Side-chain swaps in a minibinder against a plasmid stabilization protein

The binder covered a surface made of the target's N-terminal strand, two helical stretches and the loop between them, where nonpolar side chains lay among charged ones. The target was a plasmid stabilization protein from the Bacteroidota/Chlorobiota group, and the binder had 77 residues. All structures and binding outcomes described here were computed, not measured.

Target sequence: MYSIEVKKSALKELAQITLPYSRKIVEAIDNLATNPRPEGVKKLKGEEAFRIRVADYRIIYTIEDVIKIVEVQRIRHRKDAYKG

Starting binder sequence: MSVAERAAEIVREALEADPPNLIFDDDLPPEDAEAILRAVAREYPGMTAMYHPDEGGEEYLMTLVDGRVSVYRVVPD

Predicted structure:
């Protein structure tokens, strides 16, 4: 079982997301503790990071298998973070 | 007021917010926040919620998912 840590900036991004998508994102993050490489995960090119999709959002995270830590780096909407 | 009454109040406020969200940020010690989230889990099964303190020494995120309360460490960027 992995420990989950969240970057402060990722937490701030999550706090701006409303129901029902925020619920789906929190549930997906919680699942990473037991399954850090779920079906559909992609490894990002150019950095040591992984990405999973939740609706129109992408959760970007790193995995440290030796110390069993998943660290959530970013939560991004496909159409940029600006919502007017 | 009781923990149960506070939990119901928080859920109502979260669902009535514009836009609706999962998050509450009262000035609560972590033990009180956890107790409230466990009461939410009992009274509203299937509810997902989050609590995070604004300031303090250690930062953390508490989540409620599928009746489970979890605590995650928040790390600086």
């Amino acid at each position: 079982m992995y420990s989950i840590e969240v970057k402060k900036s990722a937490l701030k991004e999550l706090a701006q997301i409303t129901l029902p998508y925020s619920r789906k994102i929190v549930e997906a993050i919680d699942n990473l503790a037991t399954n850090p490489r779920p079906e559909g995960v992609k490894k990002l090119k150019g950095e040591e990071a992984f990405r999973i999709r939740v609706a129109d959002y992408r959760i970007i995270y790193t995995i440290e298998d030796v110390i069993k830590i998943v660290e959530v780096q970013r939560i991004r909407h496909r159409k940029d973070a600006y919502k007017g | 007021m009781s923990v149960a009454e506070r939990a119901a109040e928080i859920v109502r406020e979260a669902l009535e917010a514009d836009p609706p969200n999962l998050i509450f940020d009262d000035d609560l010690p972590p033990e009180d926040a956890e107790a409230i989230l466990r009461a939410v889990a009992r009274e509203y099964p299937g509810m997902t919620a989050m609590y995070h303190p604004d300031e303090g020494g250690e930062e953390y995120l508490m989540t409620l998912v599928d009746g489970r309360v979890s605590v995650y460490r928040v790390v600086p960027d």

Each variant was made from, and compared with, the working design, meaning the best binder up to that point. Swap positions always refer to the binder.

The model indicated that swapping P to Y at position 19 left the interface about as strong as before. This loop proline had rested on target T18, whereas tyrosine lay against target S22, apparently an even trade. Proline was retained.

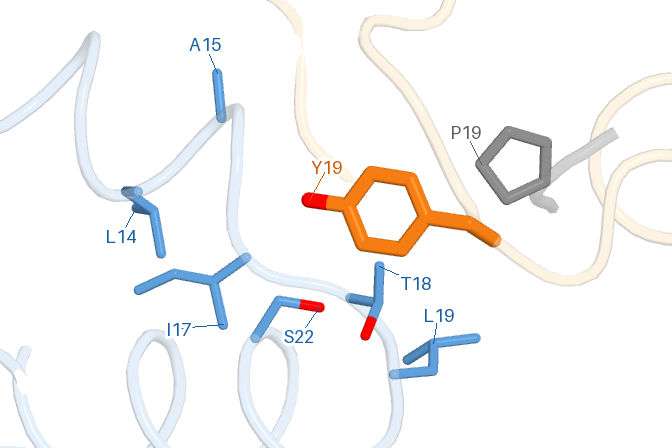
P to Y at position 19, with the old binder overlaid on the new pose, the old side chain gray, the new one orange, and target residues including T18, L19 and S22 blue. Throughout, dashed lines are the polar contacts of just the one model drawn; only those that persist from model to model count as bonds in the text.

With L to R at position 61, the binder was predicted to hold the target less avidly. The leucine, on strand 3, had packed against target L11, and the variant could not be placed reliably. A charge probably suited this nonpolar patch poorly.

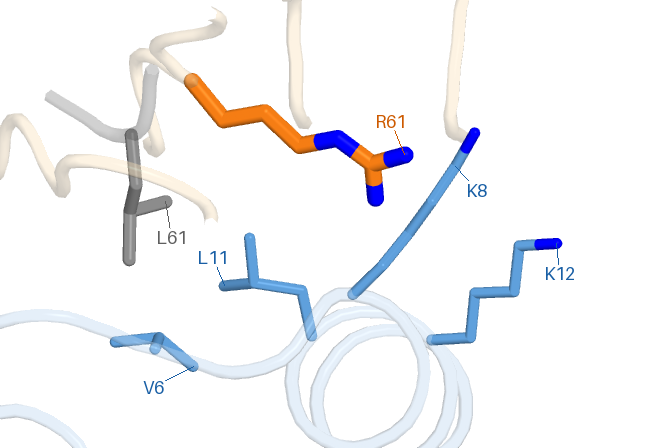
L to R at position 61, near target V6, K8, L11 and K12.

In the variant with V to A at position 75, modelled binding was far weaker than in the working design. This strand 4 valine had touched target E5, K7 and E71 while its backbone hydrogen-bonded to target V6 and K8. Alanine gave no dependable pose, suggesting that side-chain packing supported the strand pairing.

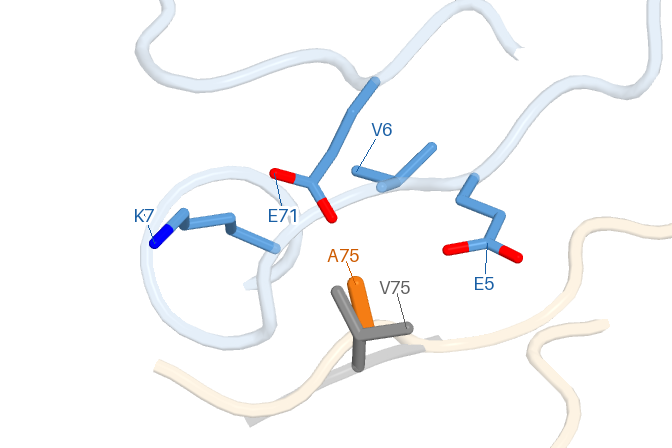
V to A at position 75, near target E5, V6, K7 and E71.

When N to R at position 21 and T to I at position 48 were applied, predicted binding went up. On strand 2, threonine had contacted target R23 and V26 and hydrogen-bonded to E27. The pose shifted, and isoleucine settled on target L14 and A15, a plausible nonpolar match. Loop residue 21 went from grazing target L19 to having no stable contact, and binder L61 took over from M50 against target L14. Neither swap was tested alone, and both entered the working design.

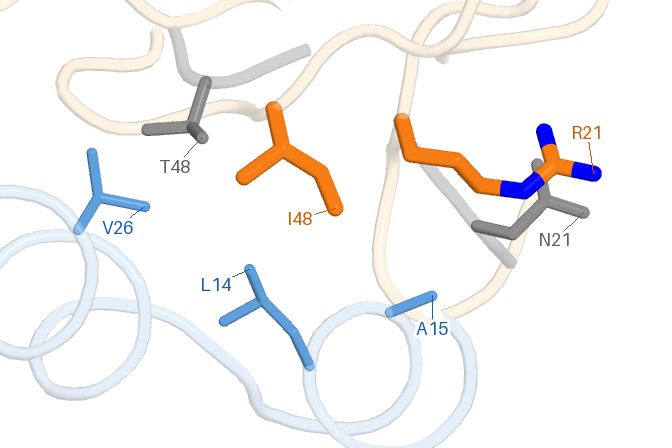
T to I at position 48 and N to R at position 21, with the old binder overlaid on the new pose and target L14, A15 and V26 shown.

The variant with M to E at position 50 was a weaker predicted binder than the working design. Both side chains reached from strand 2 to target L11, but glutamate presumably paid a price for setting its charge against a leucine. Binder L61 also lost target L14.

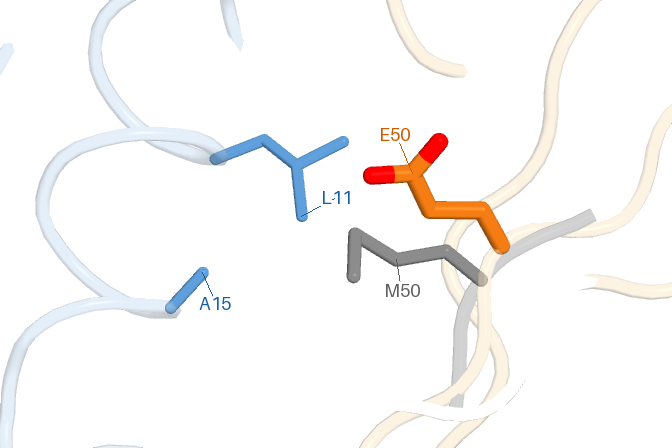
M to E at position 50, near target L11 and A15.

According to the model, P to Y at position 45 greatly weakened the interface. The loop proline had only skimmed target L19 and R23, and tyrosine skimmed L19 alone. Although binder M47 gained target V26, binder P19 lost target Q16 and T18, and binder L61 lost target L14. Proline's rigidity may have helped to position the binder.

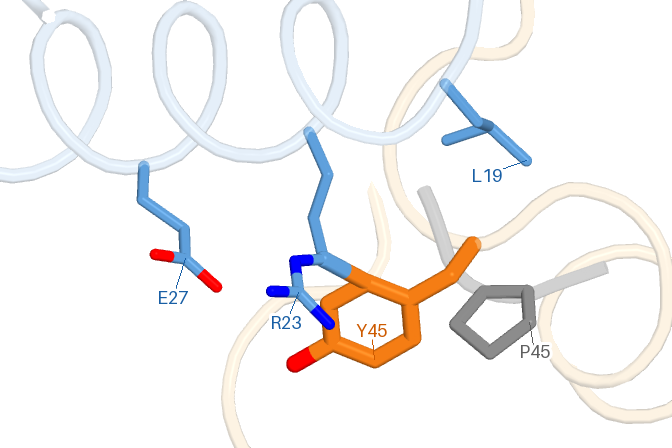
P to Y at position 45, near target L19, R23 and E27.

With V to W at position 74, the binder was expected to bind far less avidly. This strand 4 valine had sat against target K8 and L11. No reliable complex emerged with tryptophan, whose large ring probably did not fit there.

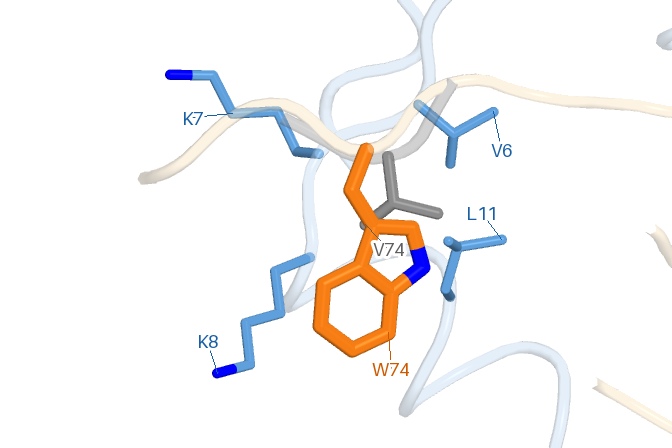
V to W at position 74, near target V6, K7, K8 and L11.

In the variant combining I to L at position 48 with V to E at position 75, computed binding was much weaker. Leucine preserved the packing on target L14 and A15. Glutamate kept the backbone hydrogen bonds but lost packing on target K7 and E71, and brought a negative charge close to target E5 and E71. Repulsion was the likelier cause, although the swaps were not separated.

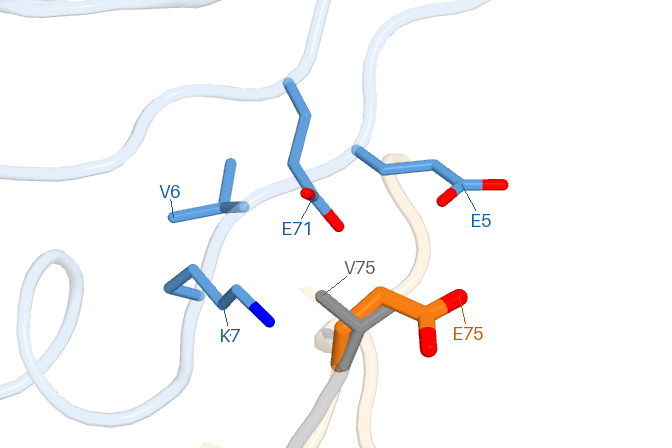
V to E at position 75, near target E5, K7 and E71.

When Y to E at position 44 and L to V at position 61 were introduced, predicted binding fell sharply. The shorter valine reached target L11 but not L14, while loop residue 44, previously without a stable contact, just brushed target L19. Other contacts rearranged, with binder I48 losing target A15 and binder R21 gaining a hydrogen bond to that residue's backbone. The decline could not be assigned to either swap.

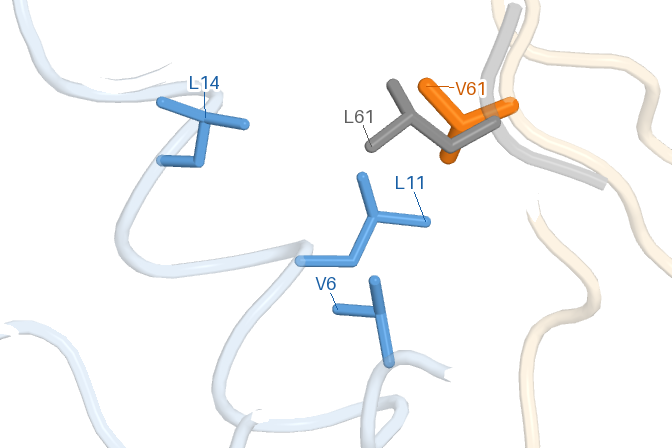
L to V at position 61, near target V6, L11 and L14.

The variant with V to L at position 74 was modelled as a far weaker binder. Valine's packing on target K8 and L11 gave way to an uncertain pose, as it had with tryptophan. The site seemed intolerant of even one extra carbon, or dependent on valine's strand-favoring branched shape.

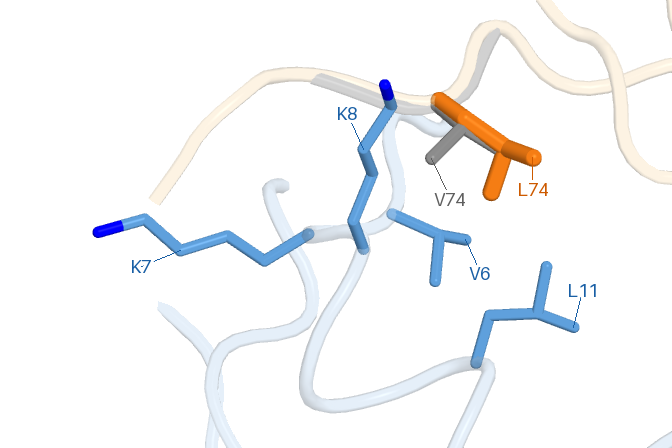
V to L at position 74, near target V6, K7, K8 and L11.

The model indicated that M to L at position 47 weakened the interface. The loop methionine had scarcely reached target L19, and leucine made no lasting contact. Binder I48, L61 and V65 lost their packing on target A15, L14 and D30, respectively, suggesting an indirect effect.

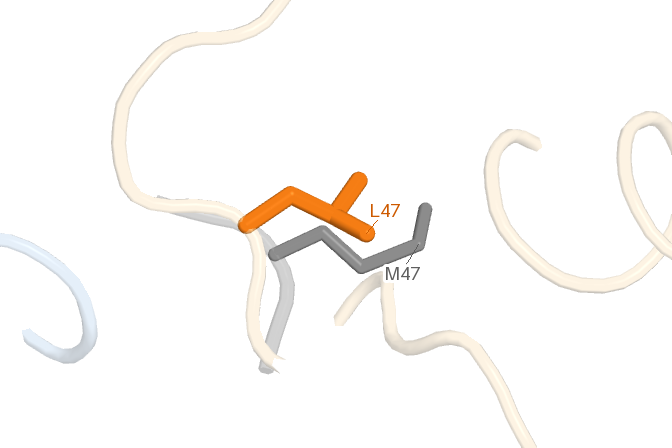
M to L at position 47, with no target residue near enough to show.

With Y to L at position 72, the binder was predicted to hold the target much less avidly. The strand 4 tyrosine had packed on target I4, V6 and D30 and hydrogen-bonded to D30. Leucine, which offered neither the flat ring nor the hydroxyl, yielded no trustworthy pose from which to establish a cause.

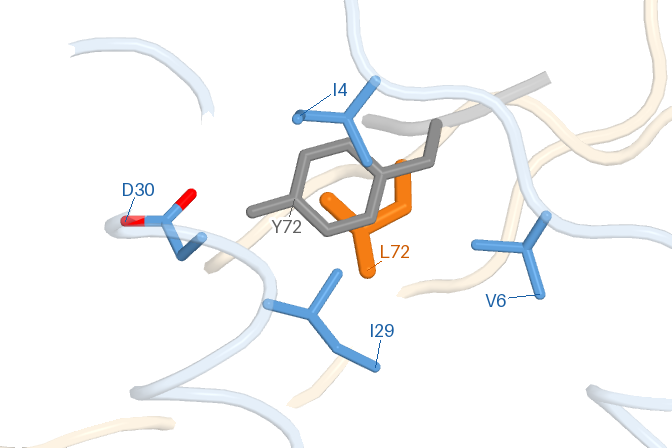
Y to L at position 72, near target I4, V6, I29 and D30.

In the variant with L to I at position 28, computed binding was stronger than in the working design. Neither side chain at this loop position consistently touched the target. Binder V65 gained target V26 while binder L61 lost target L14, an exchange that did not clearly explain the improvement. The swap was carried forward.

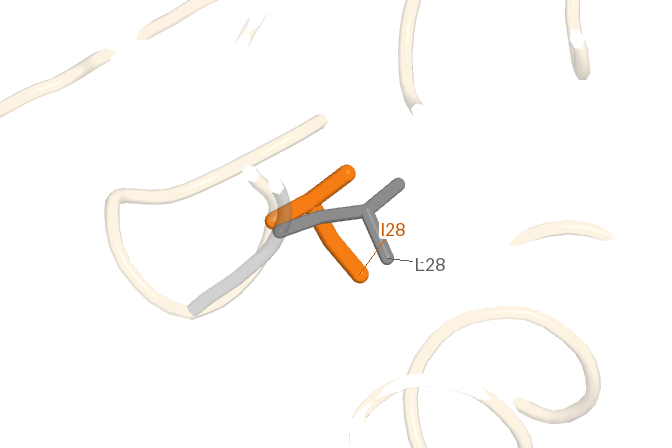
L to I at position 28, with no target residue near enough to show.

When E to R at position 59 and S to G at position 70 were applied, predicted binding dropped steeply. The strand 3 glutamate had formed a salt bridge with target K8, where arginine instead put like charges together. Glycine removed serine's hydrogen bond to target D30, and binder I48 came away from target L14 and A15. Either swap could have contributed.

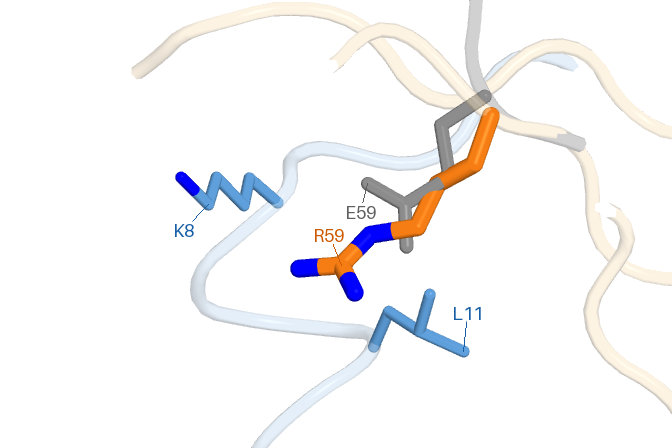
E to R at position 59, near target K8 and L11.

The variant with L to F at position 61 and R to D at position 73 was a far weaker predicted binder. Leucine had touched target L11, and the strand 4 arginine had formed a salt bridge with target E5 and a backbone hydrogen bond with V6. The new complex could not be modelled with confidence. Crowding by phenylalanine and repulsion between aspartate and target E5 were both plausible.

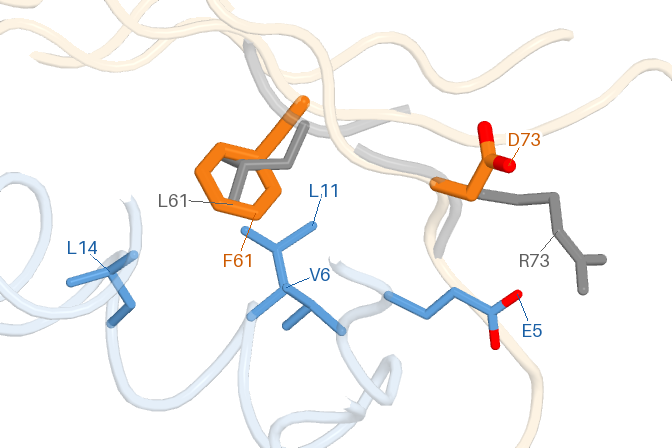
R to D at position 73 and L to F at position 61, near target E5, V6, L11 and L14.

According to the model, Y to A at position 72 greatly strengthened the interface. Alanine still touched target I4 but gave up the packing on V6 and the hydrogen bond to D30. Binder V65 lost target V26, while binder R73 gained a backbone hydrogen bond to target I4. A small side chain may have let the strands pair more fully, where flat tyrosine was merely accommodated and branched leucine fitted poorly. The swap was kept.

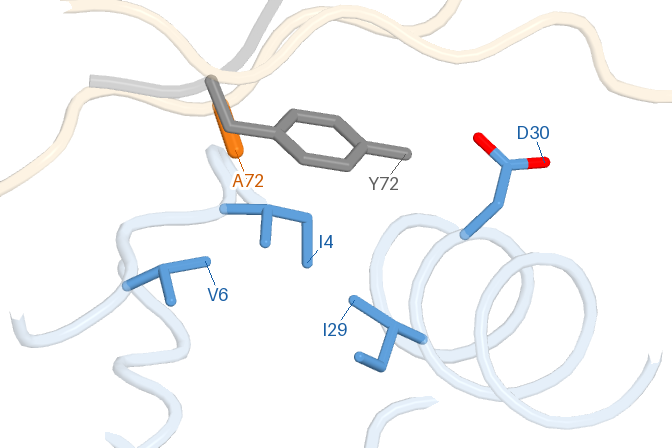
Y to A at position 72, near target I4, V6, I29 and D30.

The best design overall carried N to R at position 21, L to I at position 28, T to I at position 48 and Y to A at position 72. Its interface was confidently modelled, and its predicted binding far exceeded that of the starting binder.

Final binder sequence: MSVAERAAEIVREALEADPPRLIFDDDIPPEDAEAILRAVAREYPGMIAMYHPDEGGEEYLMTLVDGRVSVARVVPD

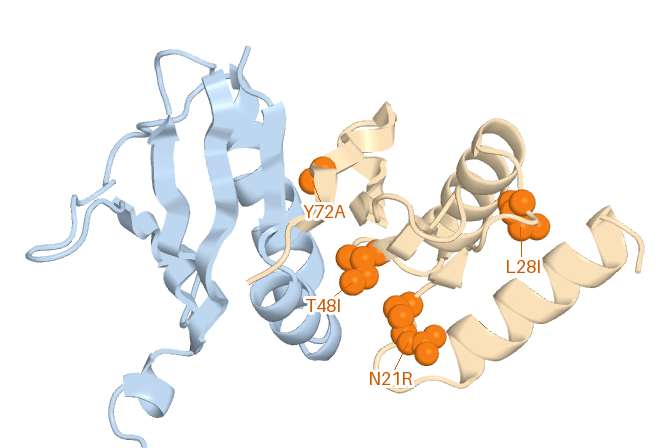
The final complex, with the target pale blue, the binder pale orange and side chains that differ from the start as orange spheres.

Taken together, the predictions favored a binder whose fourth strand paired with the backbone of target I4, V6 and K8, with a small alanine at position 72 and valines at 74 and 75. Beside that strand, they favored nonpolar binder residues I48, M50 and L61 over target L11, L14 and A15. The best design also matched charges, with binder E59, R68 and R73 opposite target K8, D30 and E5, respectively, and binder S70 hydrogen-bonded to target D30, although none of these was tested singly. In the binder's loops, I28, P45 and M47 were preferred despite little direct contact.

The predictions argued against charges at positions 50 and 61, leucine at 72, larger side chains at 74 and alanine at 75. On the less direct evidence of paired swaps, they also argued against placing like charges beside target E5, K8 or E71.